Researcher: The target is a STAS/SEC14 domain-containing protein from Bosea.

Target sequence: MQVVDDRAWPLVRLTVPKVIADDEADAVIAALEAVIARGSRFALIFDGPERPEASPRFDRLYREWSRRRRGDLGRLVLGAVRIERDETRRRAMLGTMLDAALAAIMPYPFKVVGSEAEAQQMAEAWLEAGP

Starting nanobody binder, numbered sequentially: QVQLQESGGGLVQPGGSLRLSCAASGFTFSSYSMYWVRQAPEKGLEWVSTITKKNNRTYYKDSVKGRFTVSRDNAKNTLYLQMNSLKPEDAAQYYCARPNREKPGSDYRGQGTQVTVSS

Computed backbone of the complex, before any changes:
Amino acid sequence: MQVVDDRAWPLVRLTVPKVIADDEADAVIAALEAVIARGSRFALIFDGPERPEASPRFDRLYREWSRRRRGDLGRLVLGAVRIERDETRRRAMLGTMLDAALAAIMPYPFKVVGSEAEAQQMAEAWLEAGP
Amino acid sequence: QVQLQESGGGLVQPGGSLRLSCAASGFTFSSYSMYWVRQAPEKGLEWVSTITKKNNRTYYKDSVKGRFTVSRDNAKNTLYLQMNSLKPEDAAQYYCARPNREKPGSDYRGQGTQVTVSS
Repeated sequence: MQVVDDRAWPLVRLTVPKVIADDEADAVIAALEAVIARGSRFALIFDGPERPEASPRFDRLYREWSRRRRGDLGRLVLGAVRIERDETRRRAMLGTMLDAALAAIMPYPFKVVGSEAEAQQMAEAWLEAGP
Repeated sequence: QVQLQESGGGLVQPGGSLRLSCAASGFTFSSYSMYWVRQAPEKGLEWVSTITKKNNRTYYKDSVKGRFTVSRDNAKNTLYLQMNSLKPEDAAQYYCARPNREKPGSDYRGQGTQVTVSS
């Protein structure tokens, strides 16, 4: 299972699986950690479900990892874009994201788009602009 | 059809320099970010450097920062990699690459050019 594709760094793709088993949990966290451990800024494309069906082990490891790395995520992520192909769900997400309270808690720019091509163009724009 | 052709590889001693070129055709070169990857016999593809399409912002793998410089000439449809202070660990087949917006993960690459570093 490959969650992270960073072959076109600093454009990084995360493909979130629908299911994460207990015996996959450590490998998934290690893949996320390897991205942050580079210490260099990057742009993210998210594809897959917002919340995978995950094991108790993954849930605990991810919570611990994300808390530890939250400051680094805010510093290193130039922007993140999620692909949501369903127009109705995308409109609902966009309506929620325009809420000022949500914008205040995101540590980096965040967008939702309807296609892979749109996601790549948005990520490229963040790389162009830089920090 | 997208075509990328690398050149400029060769044999150099440690500490030496090489300049790689990548000639691009079949697409609007100035509309794409471009990047270099390399492959040594014992490793998979490894990202080296990226240059953006508009502001020519550059990004480098930590181990090559300060030694390598990526650049582009949009009028000549050419991407460059200036490699200075070459080390044995830089020996690899070097490829230039362009994003594939229609099929992410299937980026375009040329045939590569070989860089060999030995005393």

Modeller: All structures and binding effects here are computed, and none has been checked by experiment.

Researcher: The first step is Asp107Tyr, in the binder's CDR3, where the aspartate only grazes target Ala8. What happens?

Modeller: Predicted affinity is about unchanged, so the starting design remains the reference, the best so far. The tyrosine lies against target Arg7 and Ala8 and hydrogen-bonds to their backbone, while binder Asn55 loses its packing on target Glu128. Added contacts need not bring a net gain.

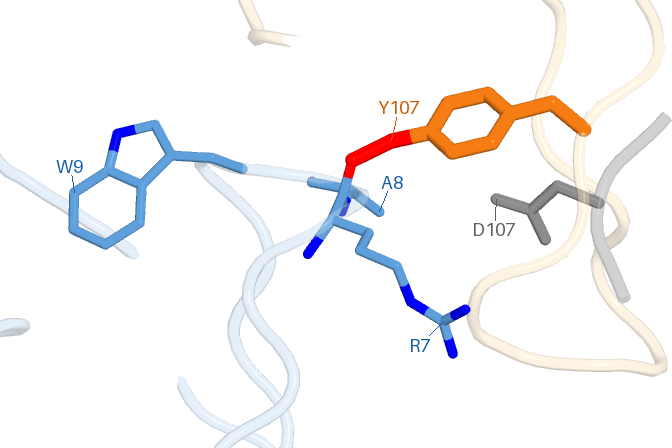
Asp107Tyr beside target Arg7, Ala8 and Trp9, with the old side chain gray, the new one orange and target residues blue. Throughout, dashed lines are the polar contacts of just the one model drawn; the discussion ignores those that don't recur across predictions.

Researcher: What about Asn56Asp in CDR2? That asparagine hardly reaches target Glu128.

Modeller: It is predicted to impair binding. The variant has no reliable pose, but a new negative charge near that glutamate may be unfavorable even without close contact.

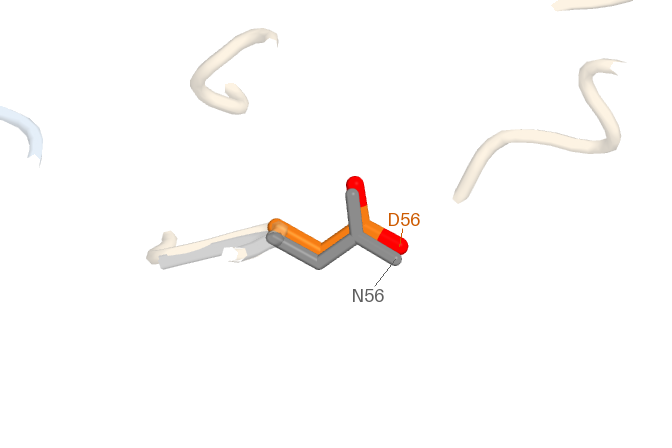
Asn56Asp, with no target residue close enough to be drawn.

Researcher: Nearby, binder Lys54 rests against target Glu128 and hydrogen-bonds to it through its own backbone. How does Lys54Asp fare?

Modeller: Predicted affinity decreases sharply, and the binder's placement becomes uncertain. Aspartate could still offer the backbone bond, so the likelier problem is charge reversal: a side chain that attracts the glutamate becomes one that repels it.

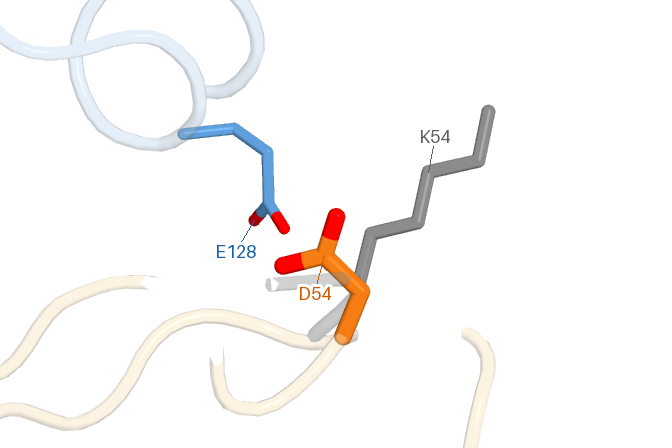
Lys54Asp laid onto the reference pose, beside target Glu128.

Researcher: Thr52Tyr replaces a CDR2 threonine that touches target Leu127 and hydrogen-bonds to Glu128. What is the effect?

Modeller: The predicted effect is strongly negative. No dependable pose emerges, but threonine holds its hydroxyl close to the backbone. Tyrosine carries it much farther out, on a ring that probably crowds the target helix.

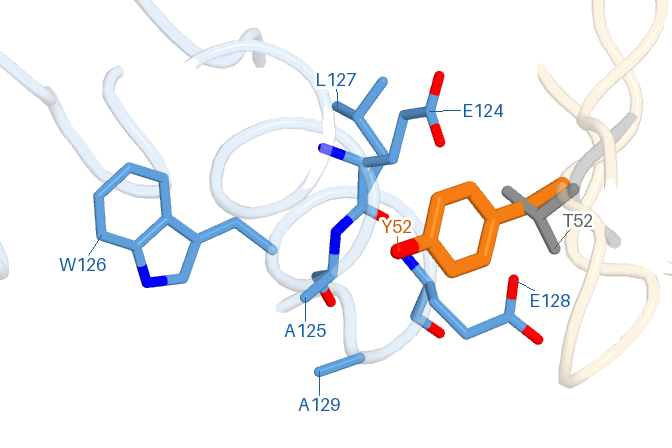
Tyr from Thr52Tyr overlaid on the reference pose, with target residues Glu124 through Ala129.

Researcher: Binder Tyr59, also in CDR2, contacts target Pro10 and Leu127 and hydrogen-bonds to the latter's backbone. What does Tyr59Val do?

Modeller: The variant is expected to be a much weaker binder. Its contacts are uncertain, though valine has no hydroxyl and presumably cannot bridge those two parts of the target.

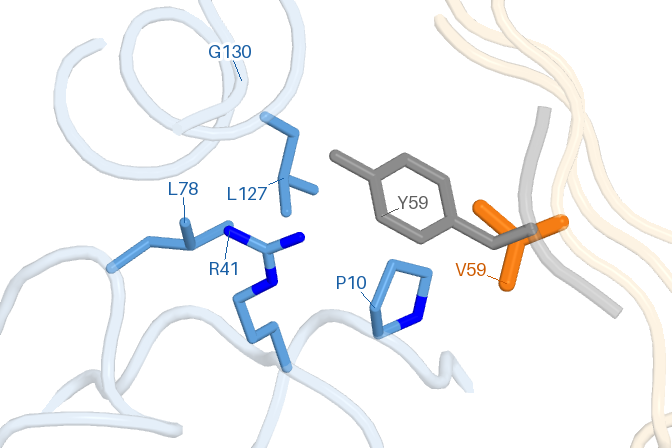
Tyr59Val among target residues including Pro10, Leu78 and Leu127.

Researcher: Next is Pro99Ala + Arg101Gln in CDR3. The proline skims target Gln120 and Glu124, and the arginine forms a salt bridge with Glu124.

Modeller: The pair is predicted to be harmful, and it yields no trustworthy pose. Neutral glutamine cannot keep the salt bridge, a plausible cost, but the two mutations' effects cannot be separated.

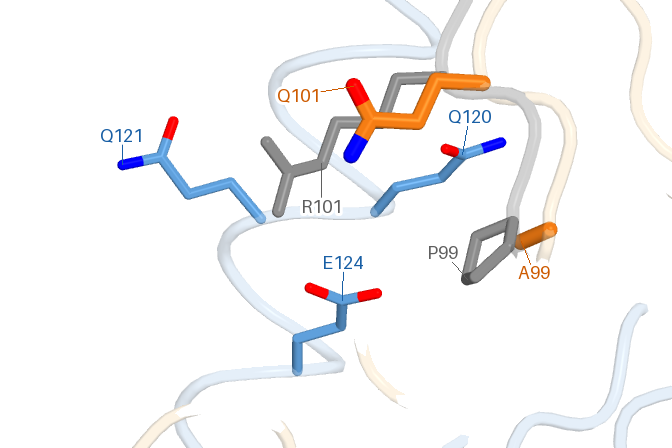
Pro99Ala + Arg101Gln near target Gln120, Gln121 and Glu124.

Researcher: And Asn55Arg + Tyr59Met? In CDR2, Asn55 touches target Glu128 and bonds to it through the binder backbone, while Tyr59 spans target Pro10 and Leu127.

Modeller: Together they are predicted to impair binding severely, leaving the geometry unresolved. As with valine, losing the tyrosine's ring and hydroxyl could explain it, although the arginine may contribute.

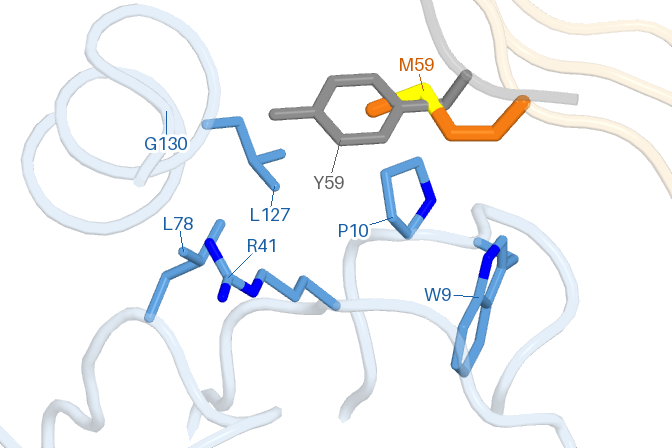
Tyr59Met with nearby target residues including Trp9, Pro10 and Leu127.

Researcher: Lys53Asn + Asp107Met changes both loops. The CDR2 lysine has a salt bridge to target Glu124 and a backbone hydrogen bond to Glu128, while the aspartate just brushes target Ala8.

Modeller: Predicted affinity increases, and this variant becomes the reference. Binder Asn53 keeps the backbone bond without the salt bridge, and Met107 packs against target Ala8, though binder Asn55 loses its packing on target Glu128. Nonpolar contact at 107 may help, but tyrosine also added contact there without benefit, and neither mutation can take the credit alone.

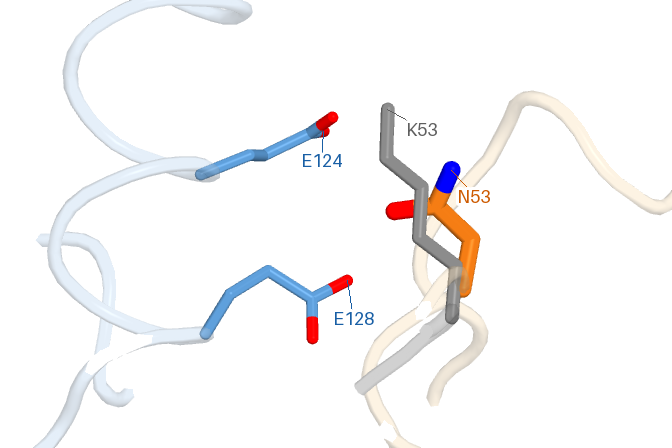
Lys53Asn beside target Glu124 and Glu128.

Researcher: On that new reference, what about Thr50Trp? This CDR2 threonine hydrogen-bonds to the backbone of target Trp9 and sits against Pro10.

Modeller: It is predicted to be very harmful, with no convincing arrangement of the complex. The threonine hydroxyl is gone, and the broad fused rings may fit poorly against this target loop.

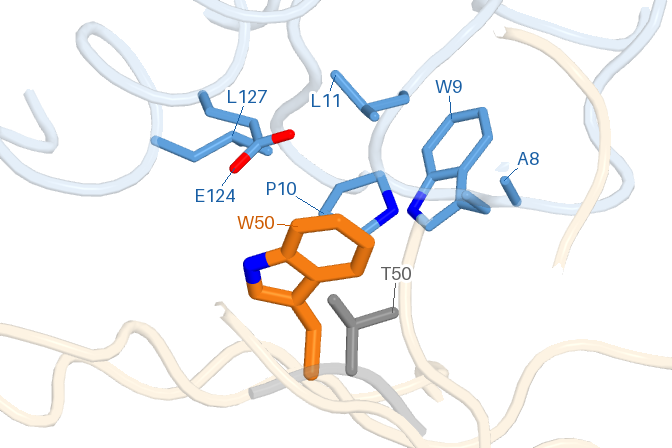
Thr50Trp amid target residues including Trp9, Pro10 and Leu127.

Researcher: Lys54Asp + Pro99Asp replaces the lysine lying on target Glu128 and the proline at the edge of target Gln120. What follows?

Modeller: Predicted affinity decreases steeply, and the new contacts cannot be assigned. Both mutations bring negative charge toward an acidic helix. Lys54Asp was very damaging alone in the predictions, so this says little about aspartate at 99.

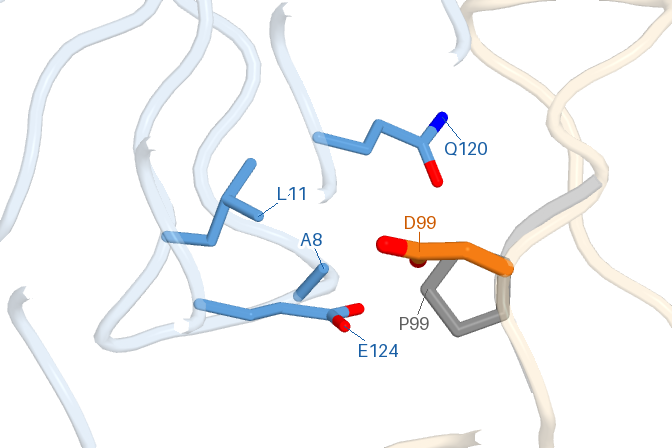
Pro99Asp placed on the reference pose, near target Ala8, Leu11, Gln120 and Glu124.

Researcher: How about Asn53Asp + Arg101Lys? The asparagine's backbone bonds to target Glu128. The arginine lies along target Ala117 and Gln120 and pairs with Glu124.

Modeller: This is expected to be a far weaker binder, and its pose is undetermined. The aspartate may repel the nearby glutamates, while lysine keeps the charge but lacks arginine's reach and flat hydrogen-bonding group. Either could be responsible.

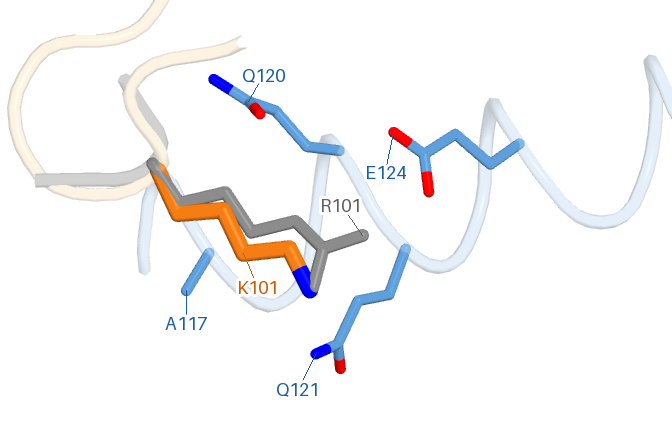
Arg101Lys superimposed on the reference pose, with target Ala117, Gln120, Gln121 and Glu124.

Researcher: Pro99Leu changes only the CDR3 proline, which has little contact with target Gln120. How does it compare?

Modeller: It is predicted to improve binding greatly and is carried forward in the reference. Leucine packs against both target Ala8 and Gln120. Binder Arg101 also gains a backbone-to-backbone hydrogen bond with target Ala117, and binder Met107 reaches target Arg7. Leucine probably fills space between the target's loop and helix, and removing proline's constraint may let CDR3 settle closer.

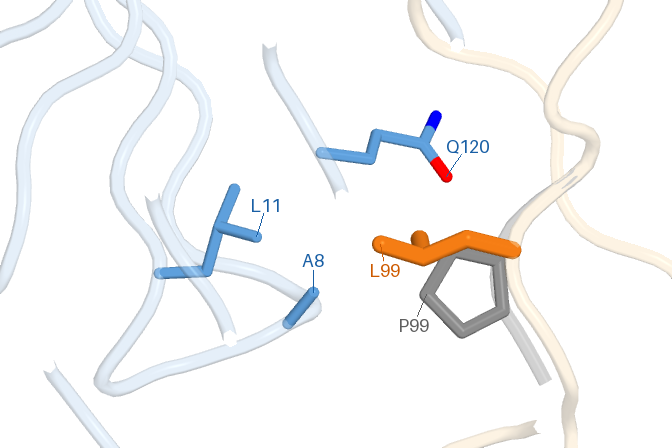
Pro99Leu beside target Ala8, Leu11 and Gln120.

Researcher: Then Tyr35Val + Thr52Asn. The CDR1 tyrosine contacts target Ala8, and the threonine touches and hydrogen-bonds to target Glu128.

Modeller: The predicted effect is large and negative. Without a credible pose, the explanation is tentative: valine may fall short of Ala8 while asparagine disturbs the bonding around Glu128.

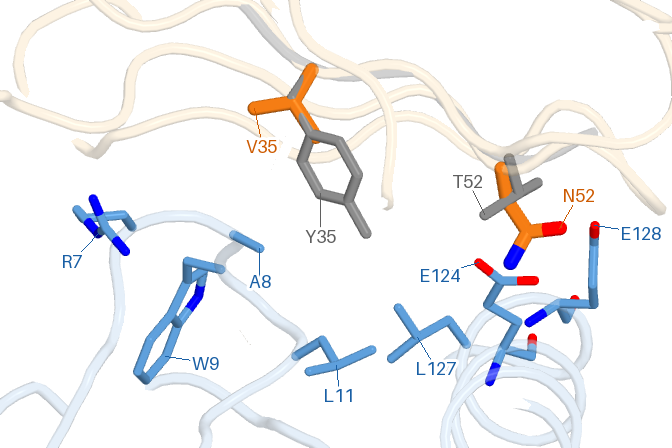
Tyr35Val + Thr52Asn laid onto the reference pose, with target residues including Ala8, Leu127 and Glu128.

Researcher: What of Lys54Asp + Met107Asp? The lysine still meets target Glu128, and the methionine covers target Arg7 and Ala8.

Modeller: This step is predicted to impair binding heavily, with no settled placement. That fits the other variants carrying Lys54Asp. Giving up methionine's packing may add to the loss, but its share is unknown.

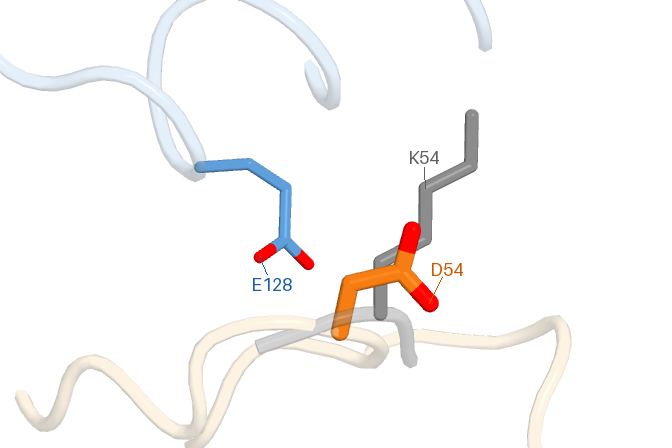
Lys54Asp next to target Glu128.

Researcher: Thr50Tyr returns to the threonine that bonds to target Trp9's backbone and touches Pro10. What is expected?

Modeller: It is predicted to be harmless but no better, so the reference keeps threonine. Tyrosine gives up the hydrogen bond and packs on target Pro10 and Leu127. Among other shifts, binder Tyr35 gains a bond to target Ala8's backbone, while binder Leu99 loses contact with Ala8. The gains and losses seem to cancel. Tryptophan's result on the previous reference may therefore reflect its greater width or shape, since a single ring fits.

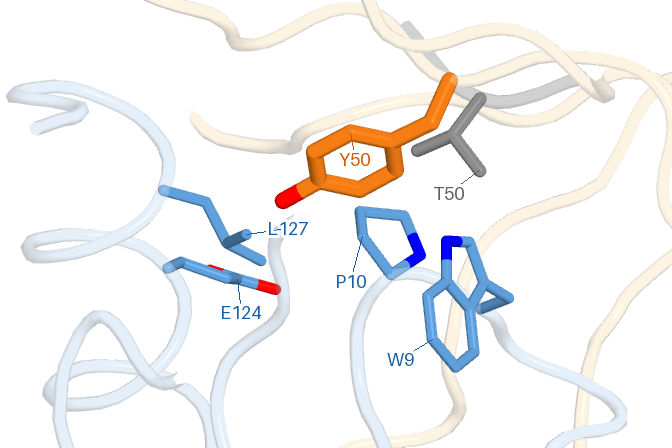
Thr50Tyr among target Trp9, Pro10, Glu124 and Leu127.

Researcher: And Thr52Asn alone, replacing the threonine that rests on and hydrogen-bonds to target Glu128?

Modeller: Predicted affinity decreases. Asparagine bonds to the backbone of target Leu127 instead, while binder Tyr59 loses its bond to that backbone and binder Asn55 loses its bond to target Glu128. Despite some new contacts elsewhere, the swap appears to disrupt a network that threonine supports.

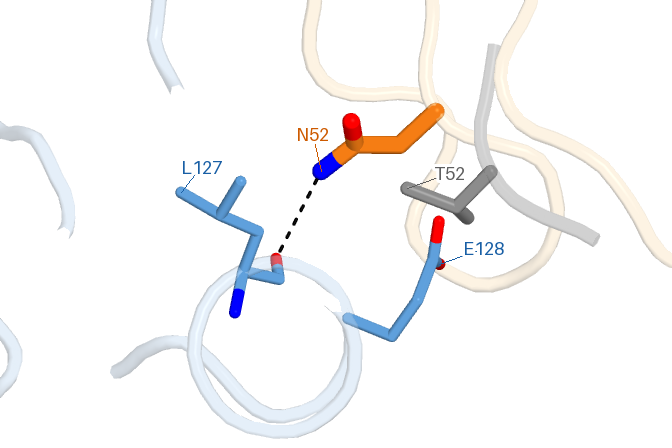
Thr52Asn beside target Leu127 and Glu128.

Researcher: Which design comes out best overall?

Modeller: The one carrying Lys53Asn + Pro99Leu + Met at 107 from Asp107Met, which is expected to be a much stronger binder than the start.

Final sequence: QVQLQESGGGLVQPGGSLRLSCAASGFTFSSYSMYWVRQAPEKGLEWVSTITNKNNRTYYKDSVKGRFTVSRDNAKNTLYLQMNSLKPEDAAQYYCARLNREKPGSMYRGQGTQVTVSS

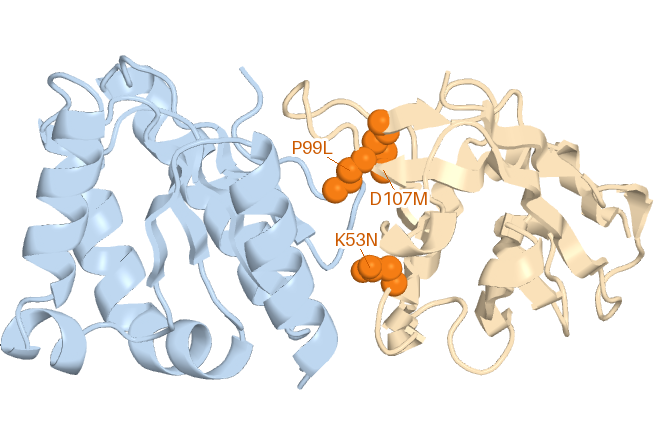
The final complex, with the target pale blue, the binder pale orange and side chains that differ from the start as orange spheres.

Researcher: What does this target want from a binder?

Modeller: The predictions favor holding two target regions together: the loop from Arg7 to Pro10 and the helix from Glu116 to Glu128. Binder Tyr35, Met107 and framework Leu45 and Trp47 supply aromatic or nonpolar surfaces to the loop, and position 50 accepts threonine or tyrosine. Binder Tyr59 and Leu99 span both regions, with leucine at 99 giving the clearest single gain.

Along the helix, they favor a small hydroxyl-bearing threonine at binder position 52, backbone hydrogen bonds from positions 53 to 55 to target Glu128, and keeping binder Lys54 and Arg101 beside the target's glutamates. They argue against aspartate in CDR2, most clearly at 54 and 56, against tyrosine or asparagine at 52, against tryptophan at 50, and against giving up the tyrosine at 59.